# Nanobody substitutions against a tautomerase domain protein

The target was a 4-oxalocrotonate tautomerase domain-containing protein from Candidatus Berkelbacteria.

Target sequence: MKVFVWIYGMPVLPEKEAYEVLGVLNTSIKNSVARHFVDITADNVKTYIDQHTWSSTQGRIIDVIIDGLPSADEGTEDAVKENVSACIKVIAGKWLPELKKTRVTIRTHEVPA

Starting nanobody (VHH) sequence: QVQLQESGGGLVQAGGSLRLSCAASGRTLSILAMGWFRQAPGKEREFVTAIRIVNGSANYADSVKGRFTISRDNAKNTAYLQMNSLKPEDTAVYYCAGSDFVPRGRSKDVDYWGQGTQVTVSS

The two are predicted to dock like this:
């Protein structure tokens, strides 16, 4: 099973700090997603972080697309959204003073096996 | 590693107050929540309160609502539990808890535990 997490709208971090901060963010998001599903490990979750996106004139919006999750109830989806949003704000928040919102979109599908 | 160091426990008369502190050290970047659980003799460890790092929102067990207040100093990676109007049934070992996850109040959601501090409320 493969789950994809795309993160858009992140600022360019300083090169030295980017390695550590983005690494912690990547690991934390993988764990946060996998923790809600018995069939998913962190290794099944692939995270892609795009830096350099539009947001400066209306405040920064971080868009997260999570694709490939098994179907889940609304409470589980809300917990995934809350945890992914919290990871971004806590771990990278030093570089997000103008953050307006983090918007998380979950796309689920039936997995054959 | 994350290490949680508790302080502020002790003996207090019923109706009195105590303030607990929990300082987090080590690799704290991933901590999303901090809080307290407590365990009275012969009972299961139970949820008391937690605070979310992202926005400072807190939740409380029904037995402590209105009497206990949790807060956090993000710059110091320290959480505080103000306990007012203490009752003998509040007597327990209080454990600081930390999580890389926004918890739902269960002990299995805790990633890091403190050593515990005794709170004794006498009548």
């Amino acid at each position: 099973m493969k789950v994809f997490v795309w993160i858009y709208g992140m600022p360019v971090l300083p090169e030295k700090e980017a390695y550590e901060v983005l690494g912690v963010l990547n690991t934390s998001i993988k764990n946060s997603v996998a923790r809600h599903f018995v069939d998913i490990t962190a290794d099944n979750v692939k995270t892609y972080i795009d830096q350099h996106t539009w947001s400066s004139t209306q405040g920064r919006i971080i868009d997260v697309i999570i694709d490939g999750l098994p179907s889940a109830d609304e409470g589980t989806e809300d917990a995934v959204k809350e945890n992914v949003s919290a990871c971004i704000k806590v771990i990278a928040g030093k570089w997000l003073p103008e953050l307006k919102k983090t918007r998380v979109t979950i796309r689920t599908h039936e997995v054959p096996a | 590693q994350v290490q949680l160091q508790e302080s502020g426990g002790g003996l207090v008369q019923a109706g009195g107050s105590l303030r607990l502190s929990c300082a987090a050290s080590g690799r704290t970047l991933s901590i999303l929540a901090m809080g307290w659980f407590r365990q009275a003799p012969g009972k299961e460890r139970e949820f008391v309160t937690a605070i979310r790092i992202v926005n400072g929102s807190a939740n409380y067990a029904d037995s402590v609502k209105g009497r206990f207040t949790i807060s956090r100093d993000n710059a110091k990676n320290t959480a505080y539990l103000q306990m007012n109007s203490l009752k003998p049934e509040d007597t327990a070992v209080y454990y600081c808890a930390g999580s890389d996850f926004v918890p739902r109040g269960r002990s299995k959601d805790v990633d890091y535990w403190g050593q515990g501090t005794q709170v004794t409320v006498s009548s």

The site lay on target helices, within V21 to H36 and G75 to I91, and mixed hydrophobic, polar and charged side chains. Numbering is sequential along each chain and follows no antibody scheme. All structures and effects were computed, and none was confirmed by experiment.

Each trial altered the reference, the best nanobody so far, and was compared with it. The first reference was the starting design, which had no reliable placement on the target.

## Trial 1: Positions 32 and 108

Substituting L to F at position 32 (CDR1) and K to W at position 108 (CDR3) was predicted to diminish binding. Neither design could be placed with confidence, so contacts offered no explanation. The starting design remained the reference.

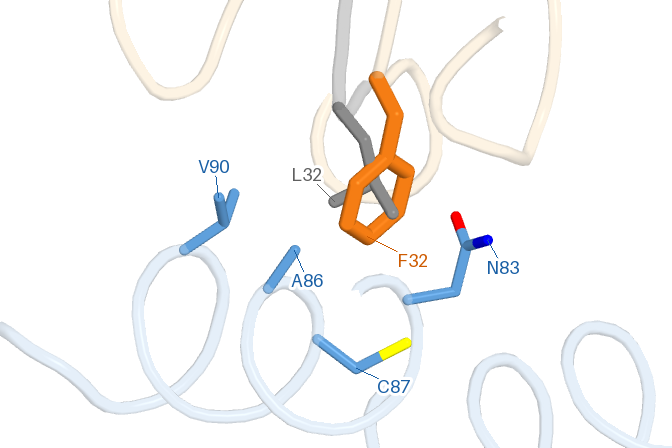
L to F at position 32, with the old side chain gray, the new one orange, and target N83, A86, C87 and V90 blue. Dashes in these pictures mark polar contacts in a single prediction; the description keeps to bonds found in a majority of the models.

## Trial 2: Positions 52 and 107

The pair R to K at position 52 (CDR2) and S to R at position 107 (CDR3) was predicted to be advantageous. The nanobody now took a defined pose, with K52 forming a salt bridge to target E82 and R107 making no lasting contact. This suggested a role for the lysine, although the substitutions were never separated. Both entered the reference.

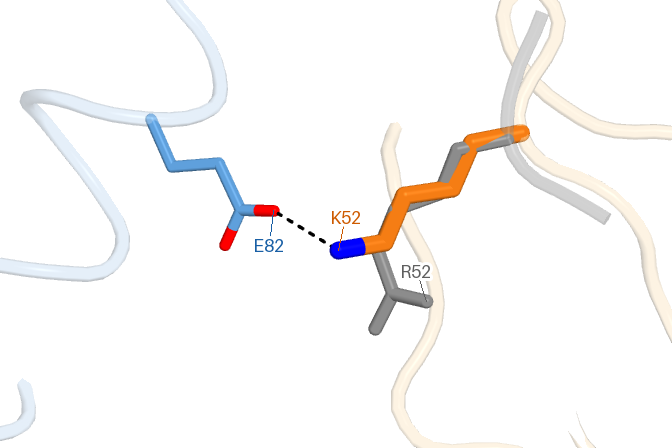
R to K at position 52, beside target E82.

## Trial 3: Position 32

L to W at position 32 was predicted to be severely damaging. The leucine had rested against target A86, C87 and V90, whereas the variant had no dependable pose. The large indole probably did not fit this hydrophobic patch, and leucine stayed.

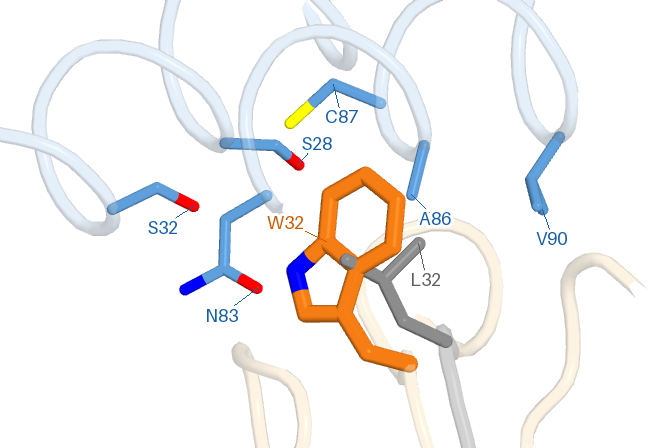
L to W at position 32, with target S28, S32, N83, A86, C87 and V90.

## Trial 4: Position 31

In CDR1, I to L at position 31 was predicted to be tolerated, with essentially no change. Both isomers only grazed target V90, which may explain why their branching mattered little. The reference kept isoleucine.

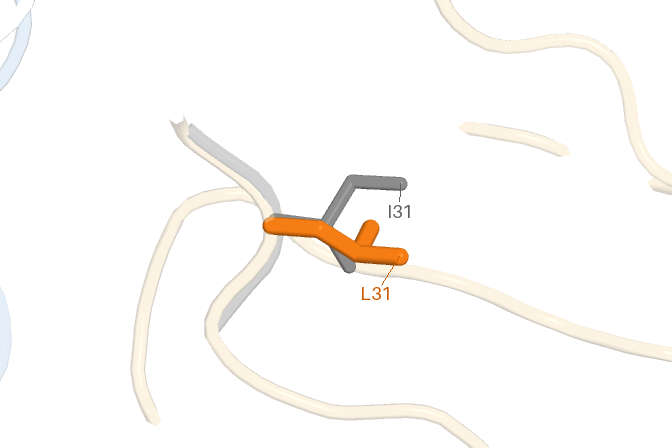
I to L at position 31, with no target residue near enough to draw.

## Trial 5: Positions 32 and 102

Combining L to W at position 32 with V to H at position 102 (CDR3) was predicted to diminish binding sharply. In the reference, L32 covered the hydrophobic patch, while V102 lay against target N83 and made a backbone hydrogen bond to it. The variant lacked a convincing pose and was dropped. Tryptophan alone had already been very damaging, so the histidine's effect was unclear.

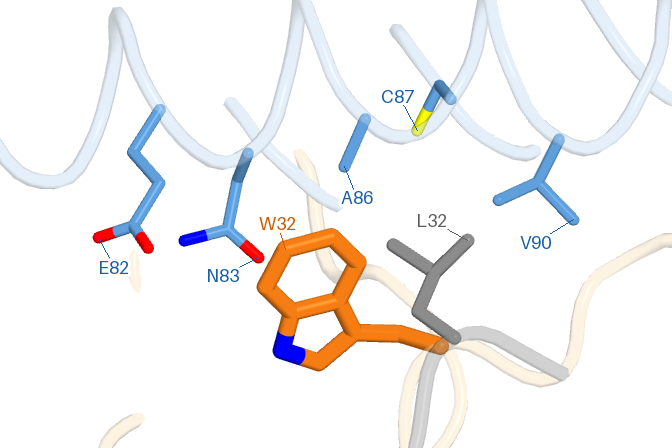
L to W at position 32, with the variant laid onto the earlier pose near target E82, N83, A86, C87 and V90.

## Trial 6: Positions 30 and 111

S to A at position 30 (CDR1) together with D to A at position 111 (CDR3) was predicted to be damaging. S30 had brushed target V24, S28 and I91, and D111 had formed a salt bridge with target R35. With two alanines, placement became uncertain. Losing the charge pair was a plausible cause, though it was not isolated. Neither substitution was kept.

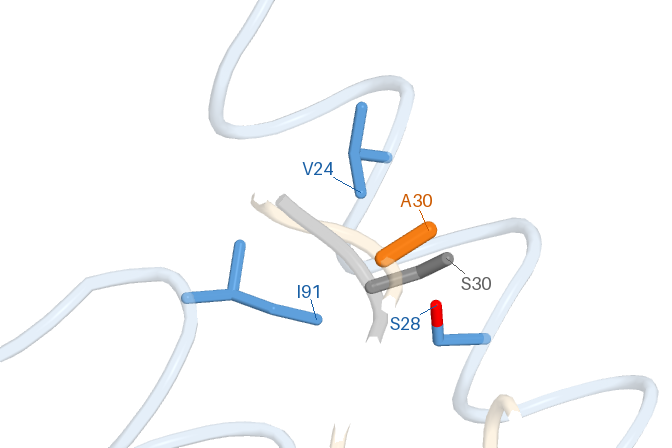
S to A at position 30, near target V24, S28 and I91.

## Trial 7: Position 101

In CDR3, F to M at position 101 was predicted to boost binding. Phenylalanine had leaned on target R35 and N83, while methionine here engaged only R35, so added contacts did not explain the gain. The flexible side chain may have settled more easily along the arginine than a rigid ring could. M101 joined the reference.

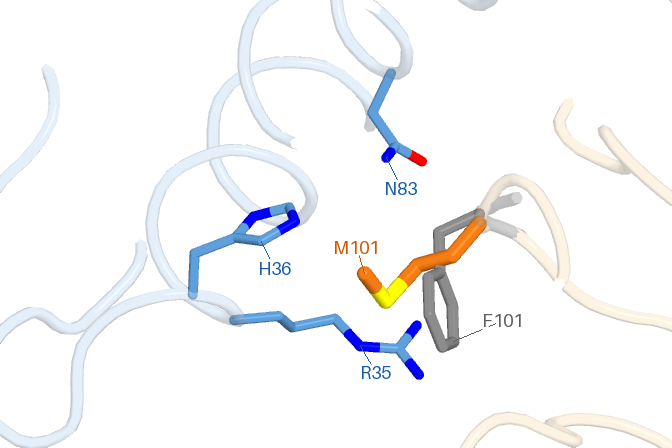
F to M at position 101, with target R35, H36 and N83.

## Trial 8: Position 53

Changing I to M at position 53 (CDR2) was predicted to diminish binding. Isoleucine had sat snugly against target V90, which methionine touched only lightly. A compact, branched side chain seemed the better partner for that valine, and I53 was retained.

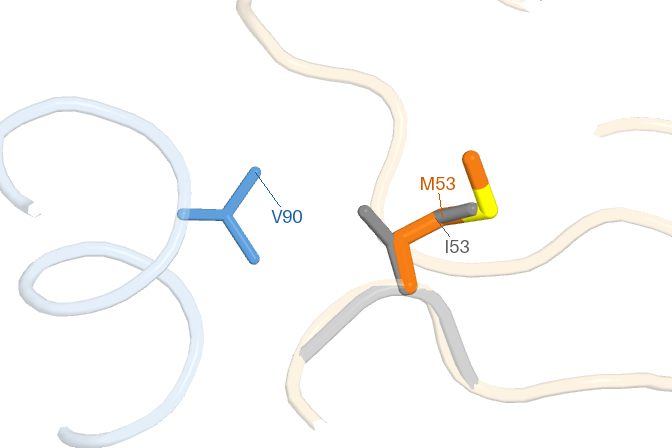
I to M at position 53, beside target V90.

## Trial 9: Positions 52 and 101

K to N at position 52 with M to I at position 101 was predicted to be highly damaging. K52 had paired with target E82 and M101 had lain along target R35, but the variant could not be placed reliably. Asparagine is short and uncharged, and isoleucine is less pliable than methionine, so either could have contributed. The reference stood.

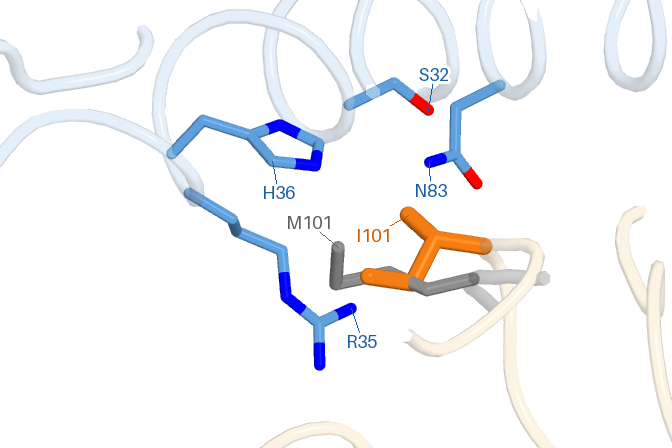
M to I at position 101, with target S32, R35, H36 and N83.

## Trial 10: Position 32

L to I at position 32 was predicted to diminish binding greatly. Leucine's fit against target A86, C87 and V90 gave way to an uncertain pose, and the substitution was rejected. Since an isomer fared badly, as had the aromatic variants, the patch appeared to select for shape beyond size or hydrophobicity.

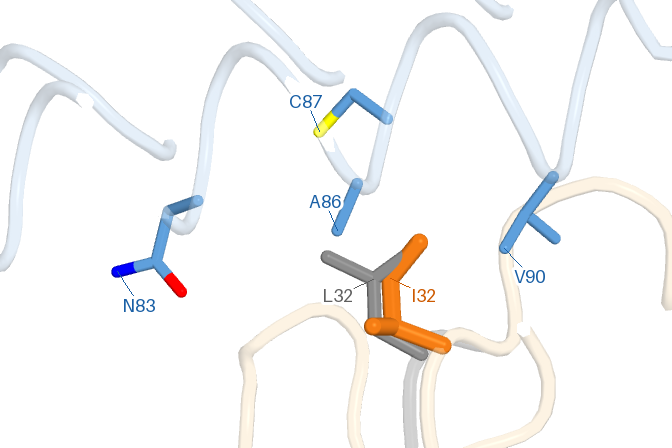
L to I at position 32, with target N83, A86, C87 and V90.

## Trial 11: Position 100

The CDR3 substitution D to N at position 100 was predicted to be neutral. Aspartate had skimmed target R35, and asparagine skimmed target S32 and R35. The charge apparently contributed little at such a loose contact. D100 remained.

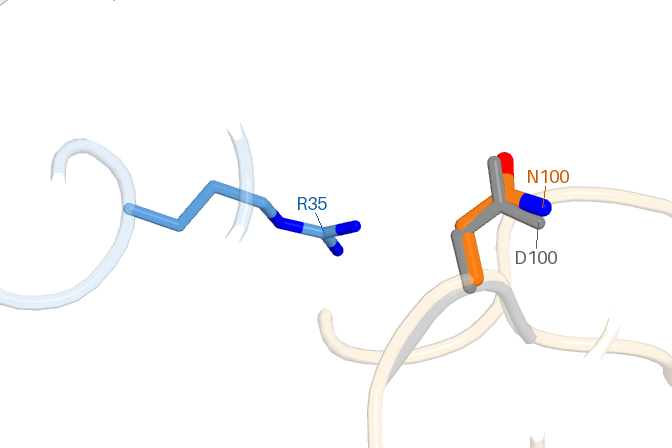
D to N at position 100, near target R35.

## Trial 12: Position 102

V to G at position 102 was predicted to be very damaging. Valine had pressed against target E82 and N83, with its backbone hydrogen bonded to N83, while the variant had no settled pose. Glycine can make the same backbone bond, so lost packing or a floppier loop was the likelier cause. Valine stayed.

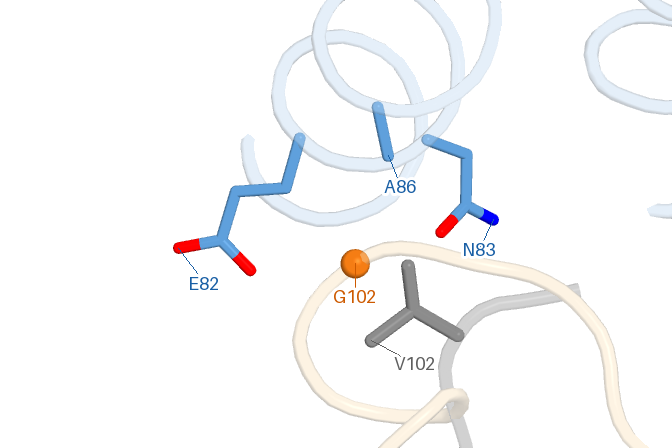
V to G at position 102, with target E82, N83 and A86.

## Trial 13: Positions 54 and 102

Together, V to A at position 54 (CDR2) and V to P at position 102 were predicted to diminish binding steeply. V54 had covered target A86, K89 and V90, and V102 had engaged target E82 and N83. No trustworthy pose remained, and both substitutions were discarded. Alanine offers less surface, while proline constrains the backbone and lacks an amide hydrogen, so either might have been responsible.

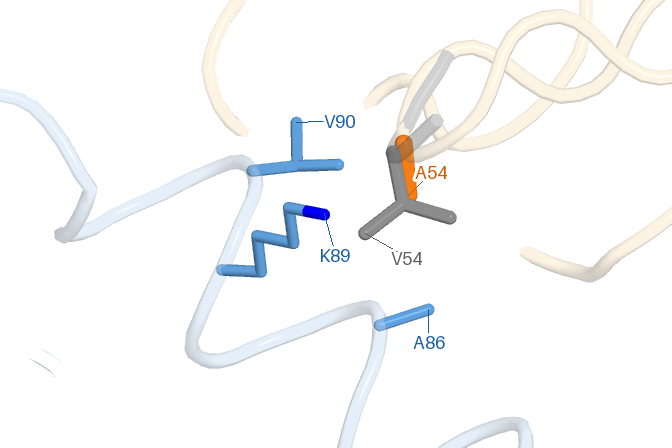
V to A at position 54, with target A86, K89 and V90.

## Trial 14: Position 108

K to L at position 108 was predicted to boost binding substantially. Lysine had just reached target R35, and leucine made no persistent target contact. Elsewhere in CDR3, however, R104 came to rest on target A79 and D109 gained a salt bridge with target R35. The benefit therefore seemed indirect, perhaps from removing a positive charge near R35 or letting the loop rearrange. Tryptophan had also removed that charge in trial 1, but the accompanying substitution may have masked any benefit. L108 was carried forward.

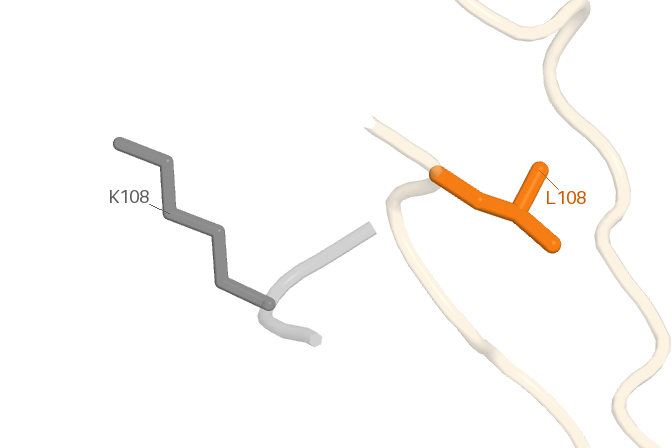
K to L at position 108, with the earlier nanobody laid onto the variant's pose and no target residue near enough to draw.

## Trial 15: Position 52

Substituting K to H at position 52 was predicted to be strongly damaging. The salt bridge to target E82 became a hydrogen bond. Histidine is shorter and mostly uncharged, suggesting that lysine's reach and charge both mattered. The reference kept K52.

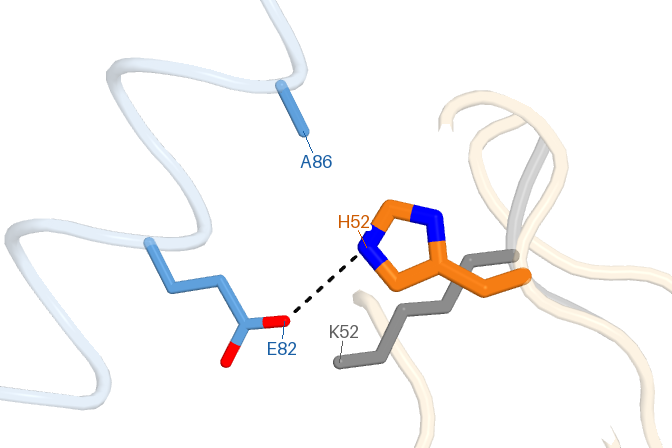
K to H at position 52, with target E82 and A86.

## Trial 16: Position 109

D to S at position 109 was predicted to be tolerated, leaving binding about level. Serine replaced the salt bridge to target R35 with a hydrogen bond. That may have sufficed because the nanobody's D111 also offered R35 a negative charge. With no clear gain, D109 stayed.

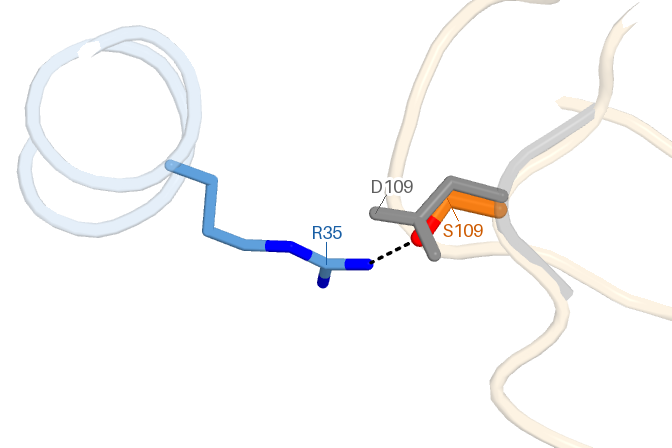
D to S at position 109, beside target R35.

## Trial 17: Positions 102 and 109

V to Y at position 102 plus D to A at position 109 was predicted to diminish binding severely. V102 had contacted target E82 and N83, and D109 had paired with target R35, but the variant's placement was unreliable. Earlier trials made the loss of valine the stronger suspect, although alanine also lacked serine's hydrogen-bonding hydroxyl. Neither substitution was adopted.

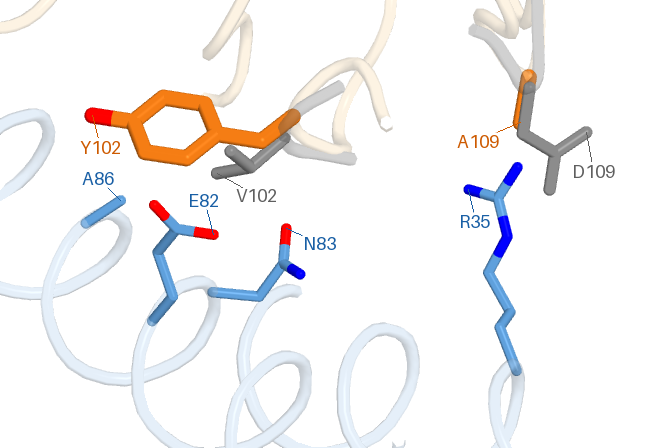
V to Y at position 102 and D to A at position 109, with target R35, E82, N83 and A86.

## The resulting design

The best design came from trial 14: QVQLQESGGGLVQAGGSLRLSCAASGRTLSILAMGWFRQAPGKEREFVTAIKIVNGSANYADSVKGRFTISRDNAKNTAYLQMNSLKPEDTAVYYCAGSDMVPRGRRLDVDYWGQGTQVTVSS

It carried R to K at position 52, F to M at position 101, S to R at position 107 and K to L at position 108. Its interface was modelled with confidence, and it was predicted to bind far better than the start.

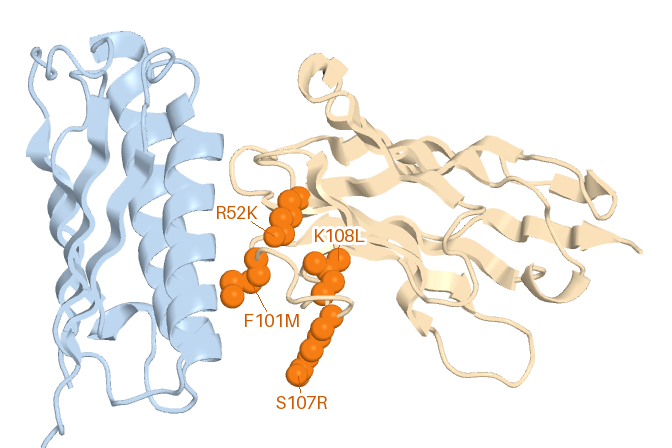
The whole final complex, with the target pale blue, the nanobody pale orange and side chains that differ from the start as orange spheres.

## What the predictions favored

The predictions favored closely fitted aliphatic side chains over target A86, C87 and V90, supplied by the nanobody's L32, I53 and V54. Its L29, which was never varied, extended this surface to target V24 and I91. Around target E82 and N83, the preferred partners were lysine at 52 for a salt bridge and valine at 102 for packing and a backbone hydrogen bond.

Target R35 was best served by methionine at 101, which also touched target N83 in the final model, and by aspartates at 109 and 111, though serine sufficed at 109. Leucine was strongly preferred to lysine at 108, and positions 31 and 100 accepted conservative substitutions.

The predictions argued against tryptophan or isoleucine at 32, histidine at 52, methionine at 53 and glycine at 102. Other replacements for V102, and alanine at 54 or 111, also warranted caution, although they were tried only in pairs.